Tuning a nanobody against a bacterial DUF4926 domain-containing protein

The starting design is a 123-residue nanobody (VHH), modelled with CDR1 and CDR3 lying against the strands of its target, a bacterial DUF4926 domain-containing protein. The structures and binding effects below may be plausible, but all are computed and none is measured.

Target sequence: MIREHDRVVLVIDASSEGLVAGDVGTVVHIYRDGEAYEVEFTTLEGKTAAVITVEAAQVRPVGRREITHAGELASR

Starting binder: QLQLQESGPGLVKPSETLSLTCTVSGGSFSNSGAAWSWIRQPPGKGLEWIGHIDYSGSTNYNPSLENRVTISVDTSKNQFSLKLSSVTAADTAVYYCARGFLGNLDPDDFAYRGQGTLVTVSS

Predicted structure:
């Protein structure tokens, strides 16, 4: 069960925000018992890159053994 | 970081049009799941959902108000607006702009909401 402040992984691209599947964000709001989320994506330096509204099927929880890779945001 | 701020006249005469603007900072209108919404709270009453607009310009309005409501977006100014025509004293309320999920019409469930602006309808 995904909770507020959990880290989640995009399972689809969000190209309008310069994000791709595999990008990791933090849940900042939960709609309707988990039908949708607001997810904040930050750069590794700590700045907010985007906050996007996603349906539950568009994200998954992080895996126990997953670590980050440095990816560069695409231009919009 | 996403912030919403309402602006517009605090006093509107009966039969005239109430016009408010929401300035959005720290975000864009491109996210397809987001609903850019107006809600209001009449004195001593609960919140009432007025309507929303999505990234494509598609609108959805509260049926009780739909004949009098227009919501629009100006992406060049990063703003969306409310016009409510033919106002009466019953339209006196604190008006909020908000961002939420398109699938959710609950006026109490918005991730981001402005501070609110009181609009009084009076002669």

Numbering runs sequentially along each chain, with no antibody scheme. In CDR1, binder N31 rests on target I52 and T53 and hydrogen-bonds to T53 and E17. In CDR3, R99 forms a salt bridge with target E38 and hydrogen-bonds to T53 and the V51 backbone, while binder F101 lies across target Y31, A36 and T53. Binder G103 and N104 meet the target loop residue R32, and binder D109 hydrogen-bonds to target H29. Binder A111 sits against target H29 and E38, and binder Y112 against target E38 and V51. Every change below is to the binder.

1. After D109H, the binder is predicted to hold the target far more loosely than the starting design does. The aspartate hydrogen-bonds to target H29, whereas the histidine variant cannot be placed reliably. A small, negative acceptor probably suits that partner better than a second imidazole ring. D109 stays.

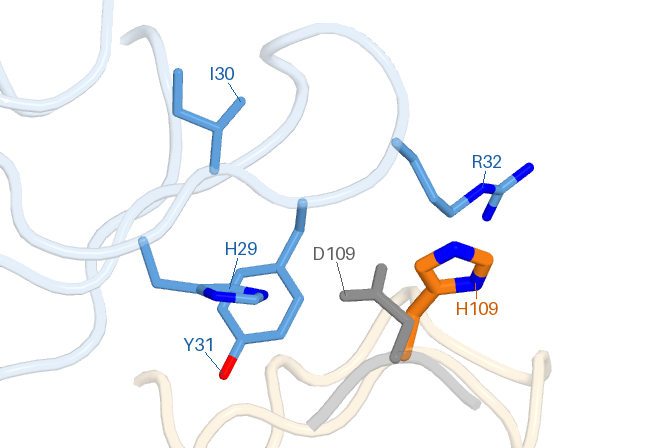
D109H, with the old side chain in gray, the new one in orange, and target H29, I30, Y31 and R32 in blue. In every panel, a dashed line is a polar contact in that particular model; the description keeps to bonds found in a majority of the models.

2. G100R+A111R seems to hurt predicted binding badly. Binder G100 only grazes target Y31, E38 and T53, and binder A111 fits against target H29 and E38. With both arginines, no dependable binding mode emerges. Crowding may outweigh any attraction to E38, though neither change is tested alone. Both are dropped.

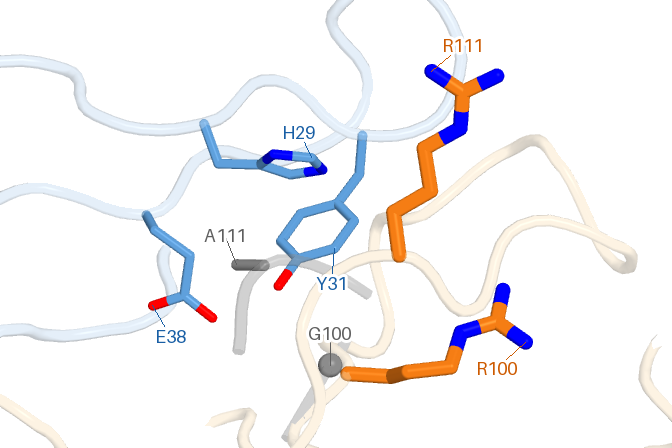
G100R+A111R overlaid on the earlier design's pose, with target H29, Y31 and E38.

3. Should F101Y be made, recognition of the target is expected to improve. The ring still covers target Y31, A36 and T53, and now also reaches R32 and hydrogen-bonds to E35. The added hydroxyl plausibly suits the acidic edge of this patch, even though a few contacts elsewhere lapse, including binder G103's bond to target R32. This becomes the best design so far.

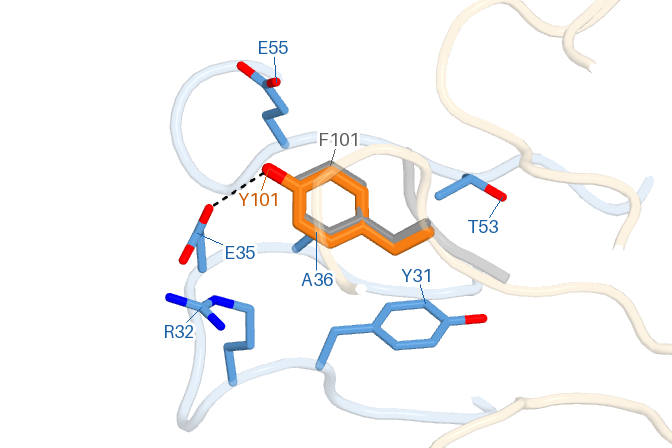
F101Y among target Y31, R32, E35, A36, T53 and E55.

4. Under A111S, the modelled interface becomes weaker. Serine keeps alanine's contact with target H29 and E38, and hydrogen-bonds to Y31 and E38 where alanine offers only a backbone bond to Y31. The new bonds may not repay the cost of stripping water from a hydroxyl in this snug spot. Alanine stays.

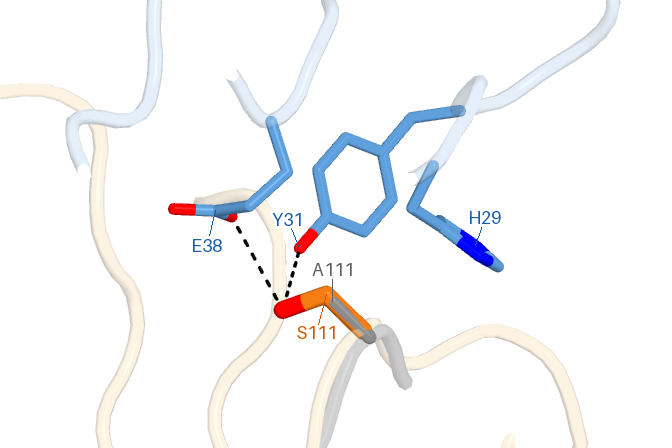
A111S beside target H29, Y31 and E38.

5. The S30H+N31V+Y101R form is predicted to grip the target far less tightly. It replaces the serine bonded to target E17, the asparagine bonded to the target T53 backbone and the ring covering target Y31 and A36. The resulting complex is too uncertain to read, and the blame cannot be divided. None of these changes is kept.

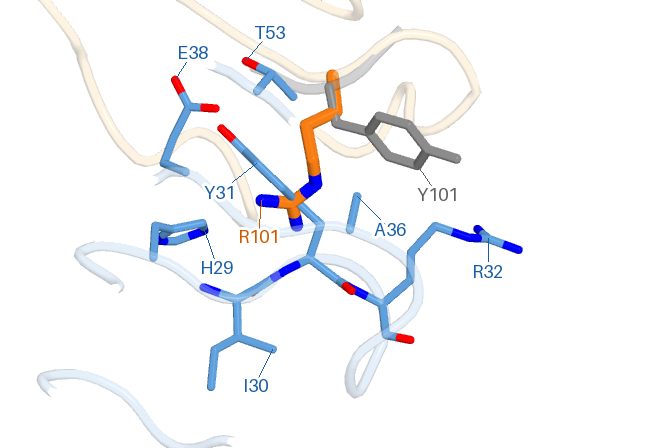
Y101R overlaid on the earlier design's pose, near target Y31, R32, A36, E38 and T53.

6. In the G33N+Y55H+D108E variant, computed recognition improves over the best design so far. Where glycine only brushes target T53, binder N33 rests on it and hydrogen-bonds to its backbone and to target Q58. Binder Y101 also gains a bond to target E55. Binder positions 55 and 108 make no consistent contact before or after, so N33 is the likeliest contributor, though it is not isolated. All three carry forward.

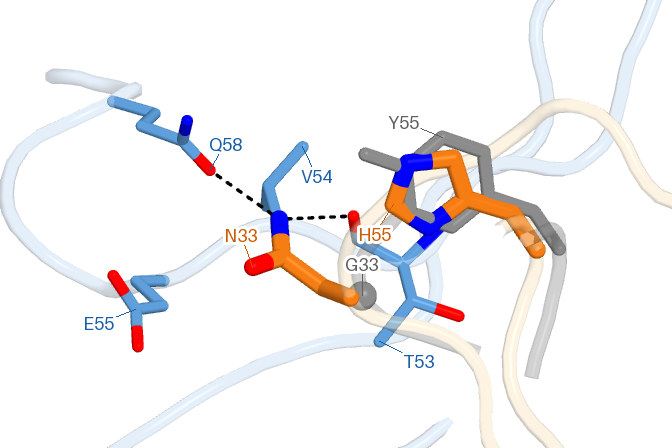
G33N and Y55H, shown with target T53, V54, E55 and Q58.

7. After R99M, the predicted hold is far looser than that of the best design so far. Arginine pairs with target E38 and donates hydrogen bonds to T53 and the V51 backbone. Methionine has much of the length but can do neither job, which probably explains why the variant finds no convincing placement. R99 stays.

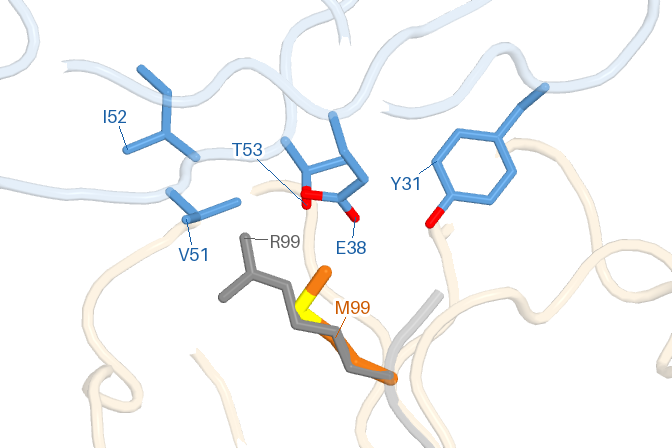
R99M overlaid on the earlier design's pose, with target Y31, E38, V51, I52 and T53.

8. N31Q+A34G seems to hurt modelled binding. Glutamine keeps asparagine's contacts with target I52 and T53 and also leans on E17, while binder position 34 skims target T53 either way. Elsewhere, binder D109 gains a bond to the target R32 backbone, but binder R99 loses its bond to target V51. A longer amide or a more flexible backbone could be shifting the fit. Neither is kept.

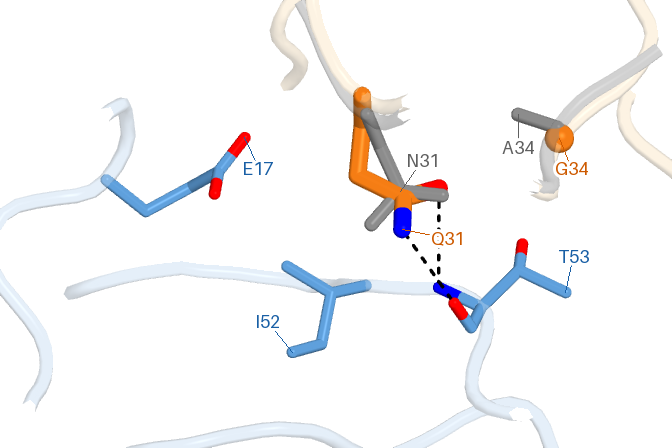
N31Q+A34G near target E17, I52 and T53.

9. Should A111T be made, recognition is predicted to deteriorate sharply. Threonine still sits on target H29 and E38 and adds a hydrogen bond to Y31, while binder Y101 stops packing against target E55. As with serine, an added hydroxyl brings no benefit, and the branched side chain may be too bulky here. Alanine stays.

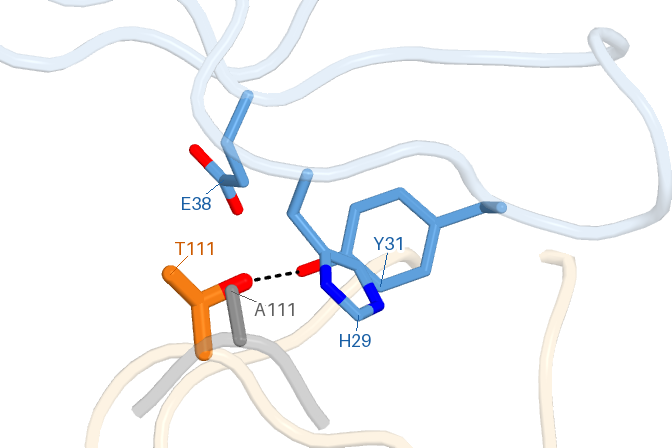
A111T against target H29, Y31 and E38.

10. Under N31Y+Y112N, the computed interface becomes much weaker. A large ring replaces the compact amide on target I52 and T53, and a small polar group replaces the ring on target V51. Either could spoil the fit, and there is no trustworthy pose to tell them apart. Both are dropped.

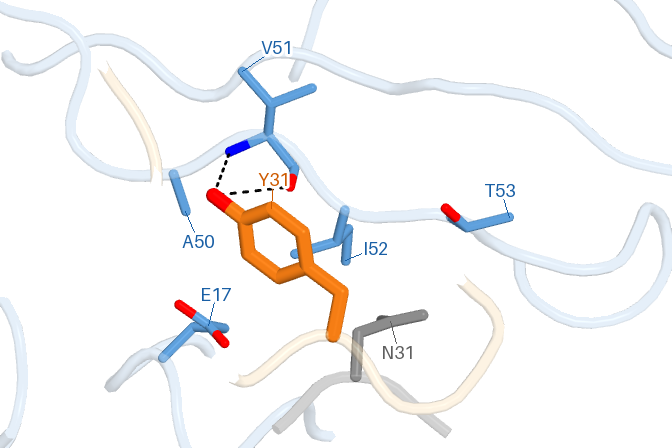
Binder change N31Y, with target E17, A50, V51, I52 and T53.

11. The N31E form is expected to grip the target far less tightly. Like asparagine, glutamate lies on target I52 and T53 and bonds to the T53 backbone, so the contacts do not explain the loss. Repulsion from nearby target E17 is one possibility. N31 stays.

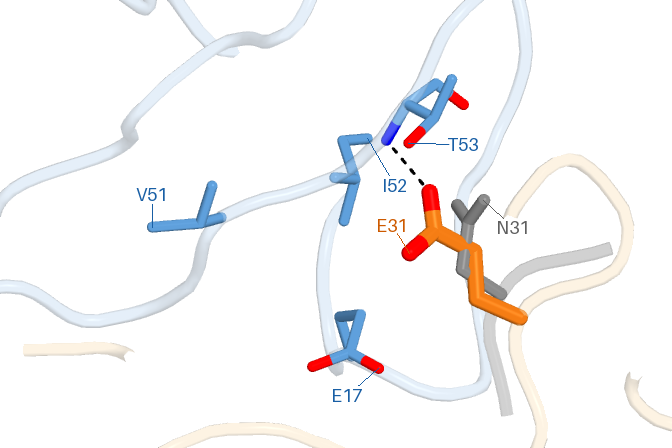
N31E beside target E17, V51, I52 and T53.

12. In the S30A+N104S variant, predicted recognition is better than in the best design so far. Binder position 30 remains in glancing contact with target S16 and E17, and serine at 104 rests on target R32 as asparagine does. The gains appear nearby: binder G103 and D109 both hydrogen-bond to target R32, and D109 settles against target Y31. Smaller side chains may let the loops seat better, but neither change can take sole credit. Both carry forward.

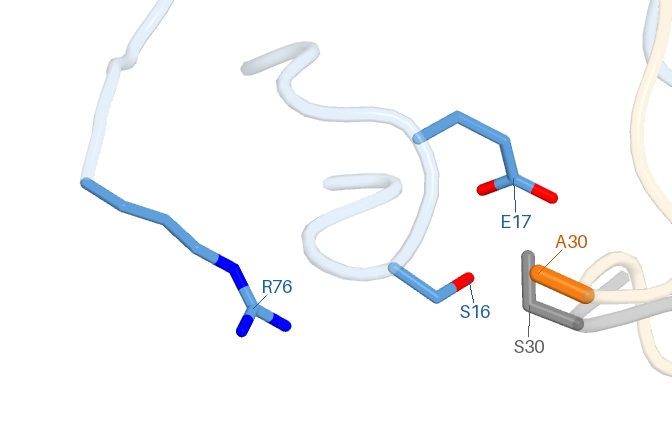
S30A with target S16, E17 and R76.

13. After R99Y+G100A, the binder is modelled as holding on far more loosely. Tyrosine cannot reproduce arginine's salt bridge to target E38, and alanine adds a methyl where glycine passes close to target Y31 and T53. No reliable complex results. Given R99M, losing the arginine may be explanation enough. Neither change is kept.

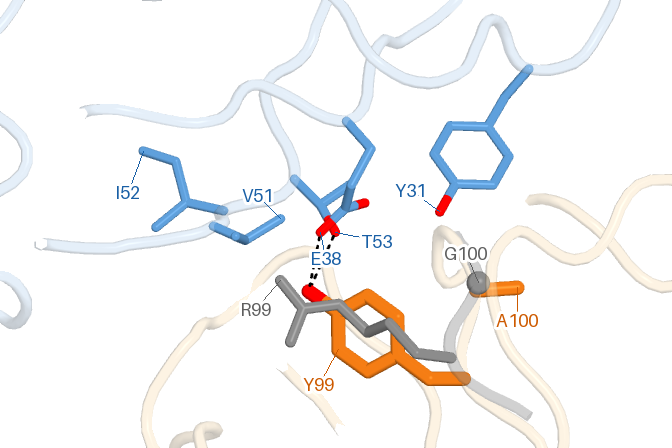
R99Y+G100A near target Y31, E38, V51, I52 and T53.

14. G103K seems binding-neutral in the prediction. Lysine preserves glycine's backbone hydrogen bond to target R32 and adds a salt bridge to target E55. That ion pair may only just repay the cost of desolvating and ordering a flexible side chain. The best design so far keeps its glycine.

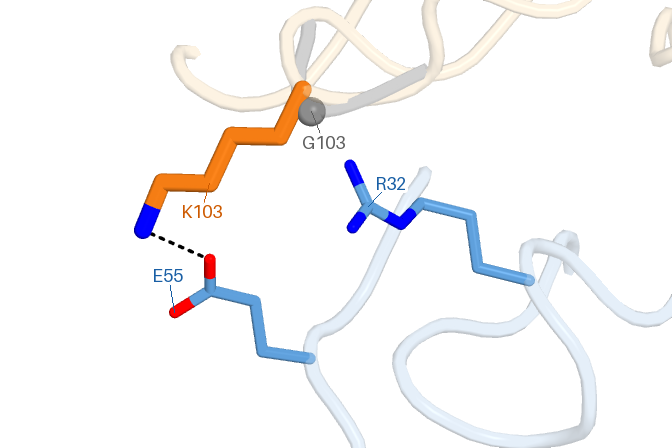
G103K with target R32 and E55.

15. Should S104E+D109F+F110S be made, recognition is expected to deteriorate. Binder E104 gains a salt bridge to target R32. Phenylalanine at 109, however, has only a backbone bond to target H29, giving up aspartate's contacts with Y31 and R32. Binder position 110 remains marginal. The losses at 109 may outweigh the new ion pair, and all three changes are dropped.

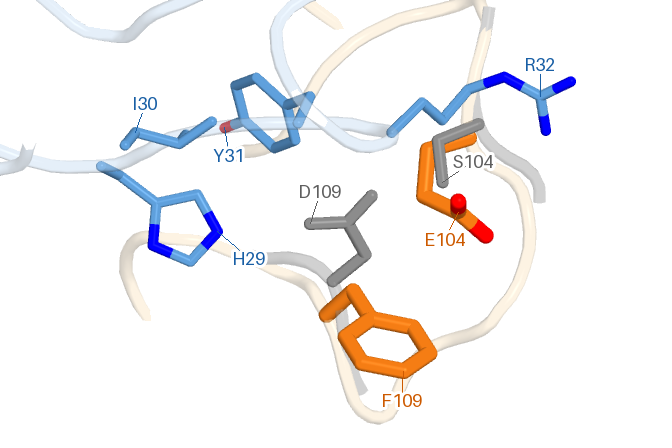
S104E and D109F beside target H29, I30, Y31 and R32.

16. Under N31H, the predicted interface becomes weaker. Histidine retains the contacts with target I52 and T53, but lacks the side-chain and backbone hydrogen bonds that asparagine now makes to target E17. The small amide seems better shaped to bridge the target's helix and strand. N31 stays.

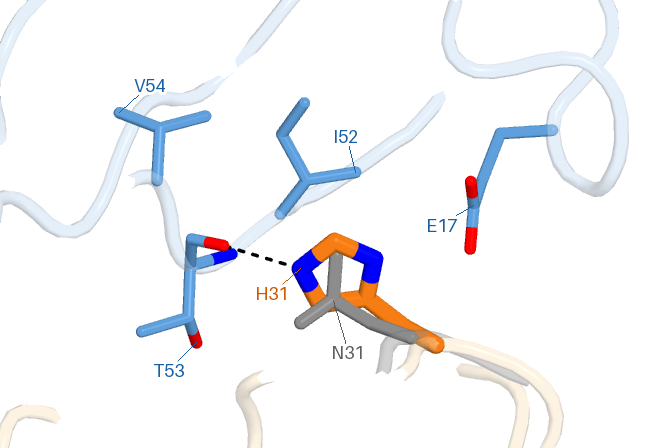
N31H among target E17, I52, T53 and V54.

17. The A34S+R99N+F110Y form is computed to grip the target less tightly. Binder S34 turns a faint contact with target T53 into a hydrogen bond, and either ring at 110 merely skirts target H29 and Y31. Asparagine at 99 hardly reaches target E38 and loses arginine's salt bridge and hydrogen bonds, the likeliest cause of the decline. None is kept.

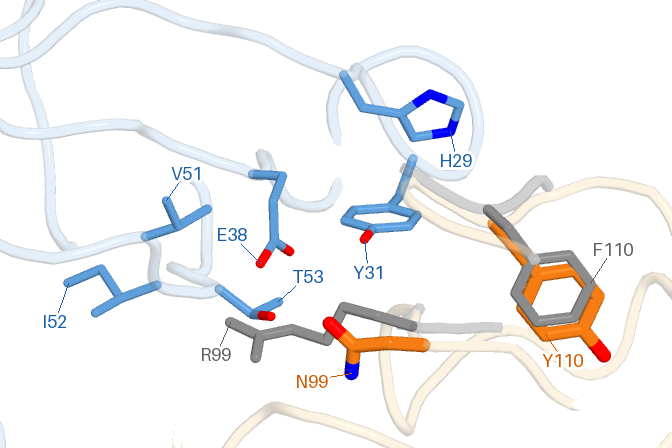
R99N and F110Y with target H29, Y31, E38, V51, I52 and T53.

18. In the R99L+D109P variant, predicted recognition is far poorer than in the best design so far. Leucine cannot supply the polar bonds to target E38, V51 and T53, nor proline those to target H29 and R32, and proline may also distort CDR3. The variant has no credible placement on the target, and both changes are dropped.

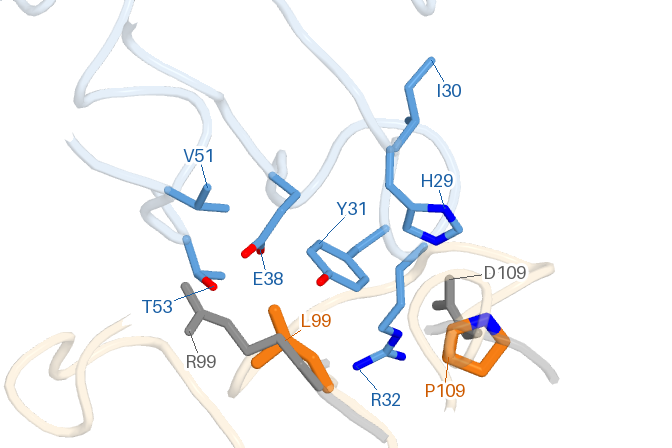
R99L+D109P overlaid on the earlier design's pose, near target H29, R32, E38, V51 and T53.

The best design overall is variant 12, which carries S30A+G33N+Y55H+F101Y+N104S+D108E. It is predicted to bind far better than the start, although confidence in its modelled interface is only moderate.

Final binder: QLQLQESGPGLVKPSETLSLTCTVSGGSFANSNAAWSWIRQPPGKGLEWIGHIDHSGSTNYNPSLENRVTISVDTSKNQFSLKLSSVTAADTAVYYCARGYLGSLDPEDFAYRGQGTLVTVSS

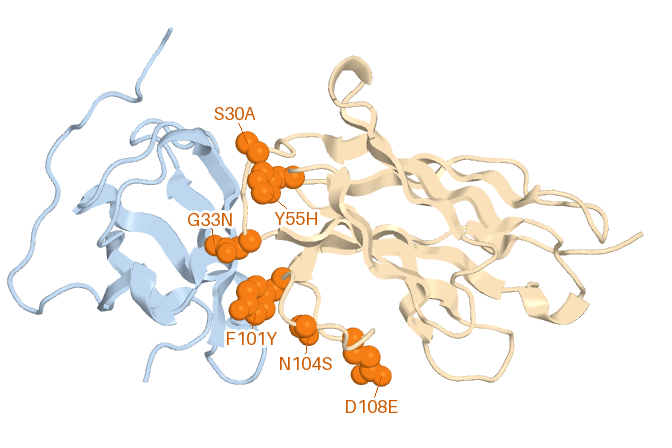
The whole final complex, with the target in pale blue, the binder in pale orange and side chains that differ from the start as orange spheres.

So what does this target want? The predictions favor a binder with precisely placed polar groups along the target's strands. Arginine at binder 99 links target E38, V51 and T53, and every variant lacking it fares worse. Asparagine at binder 31 bridges target E17 and T53, and aspartate at binder 109 engages target H29 and R32. At binder 101, tyrosine is preferred to phenylalanine, probably because it covers the same patch while offering a hydroxyl to a nearby glutamate. Binder 111 does best as a small, nonpolar alanine.

Asparagine at binder 33, alanine at 30 and serine at 104 are also favored, though only as parts of combined changes. Keeping binder G100 and Y112 looks prudent on similarly mixed evidence.

The predictions argue against an acid or a ring at binder 31, a hydroxyl or extra bulk at 111, and removing the charged side chains at 99 and 109. They also give little reason to chase contacts for their own sake: the extra salt bridge from binder 103 leaves predicted binding about the same, and the extra hydrogen bonding from 111 comes with a weaker modelled interface.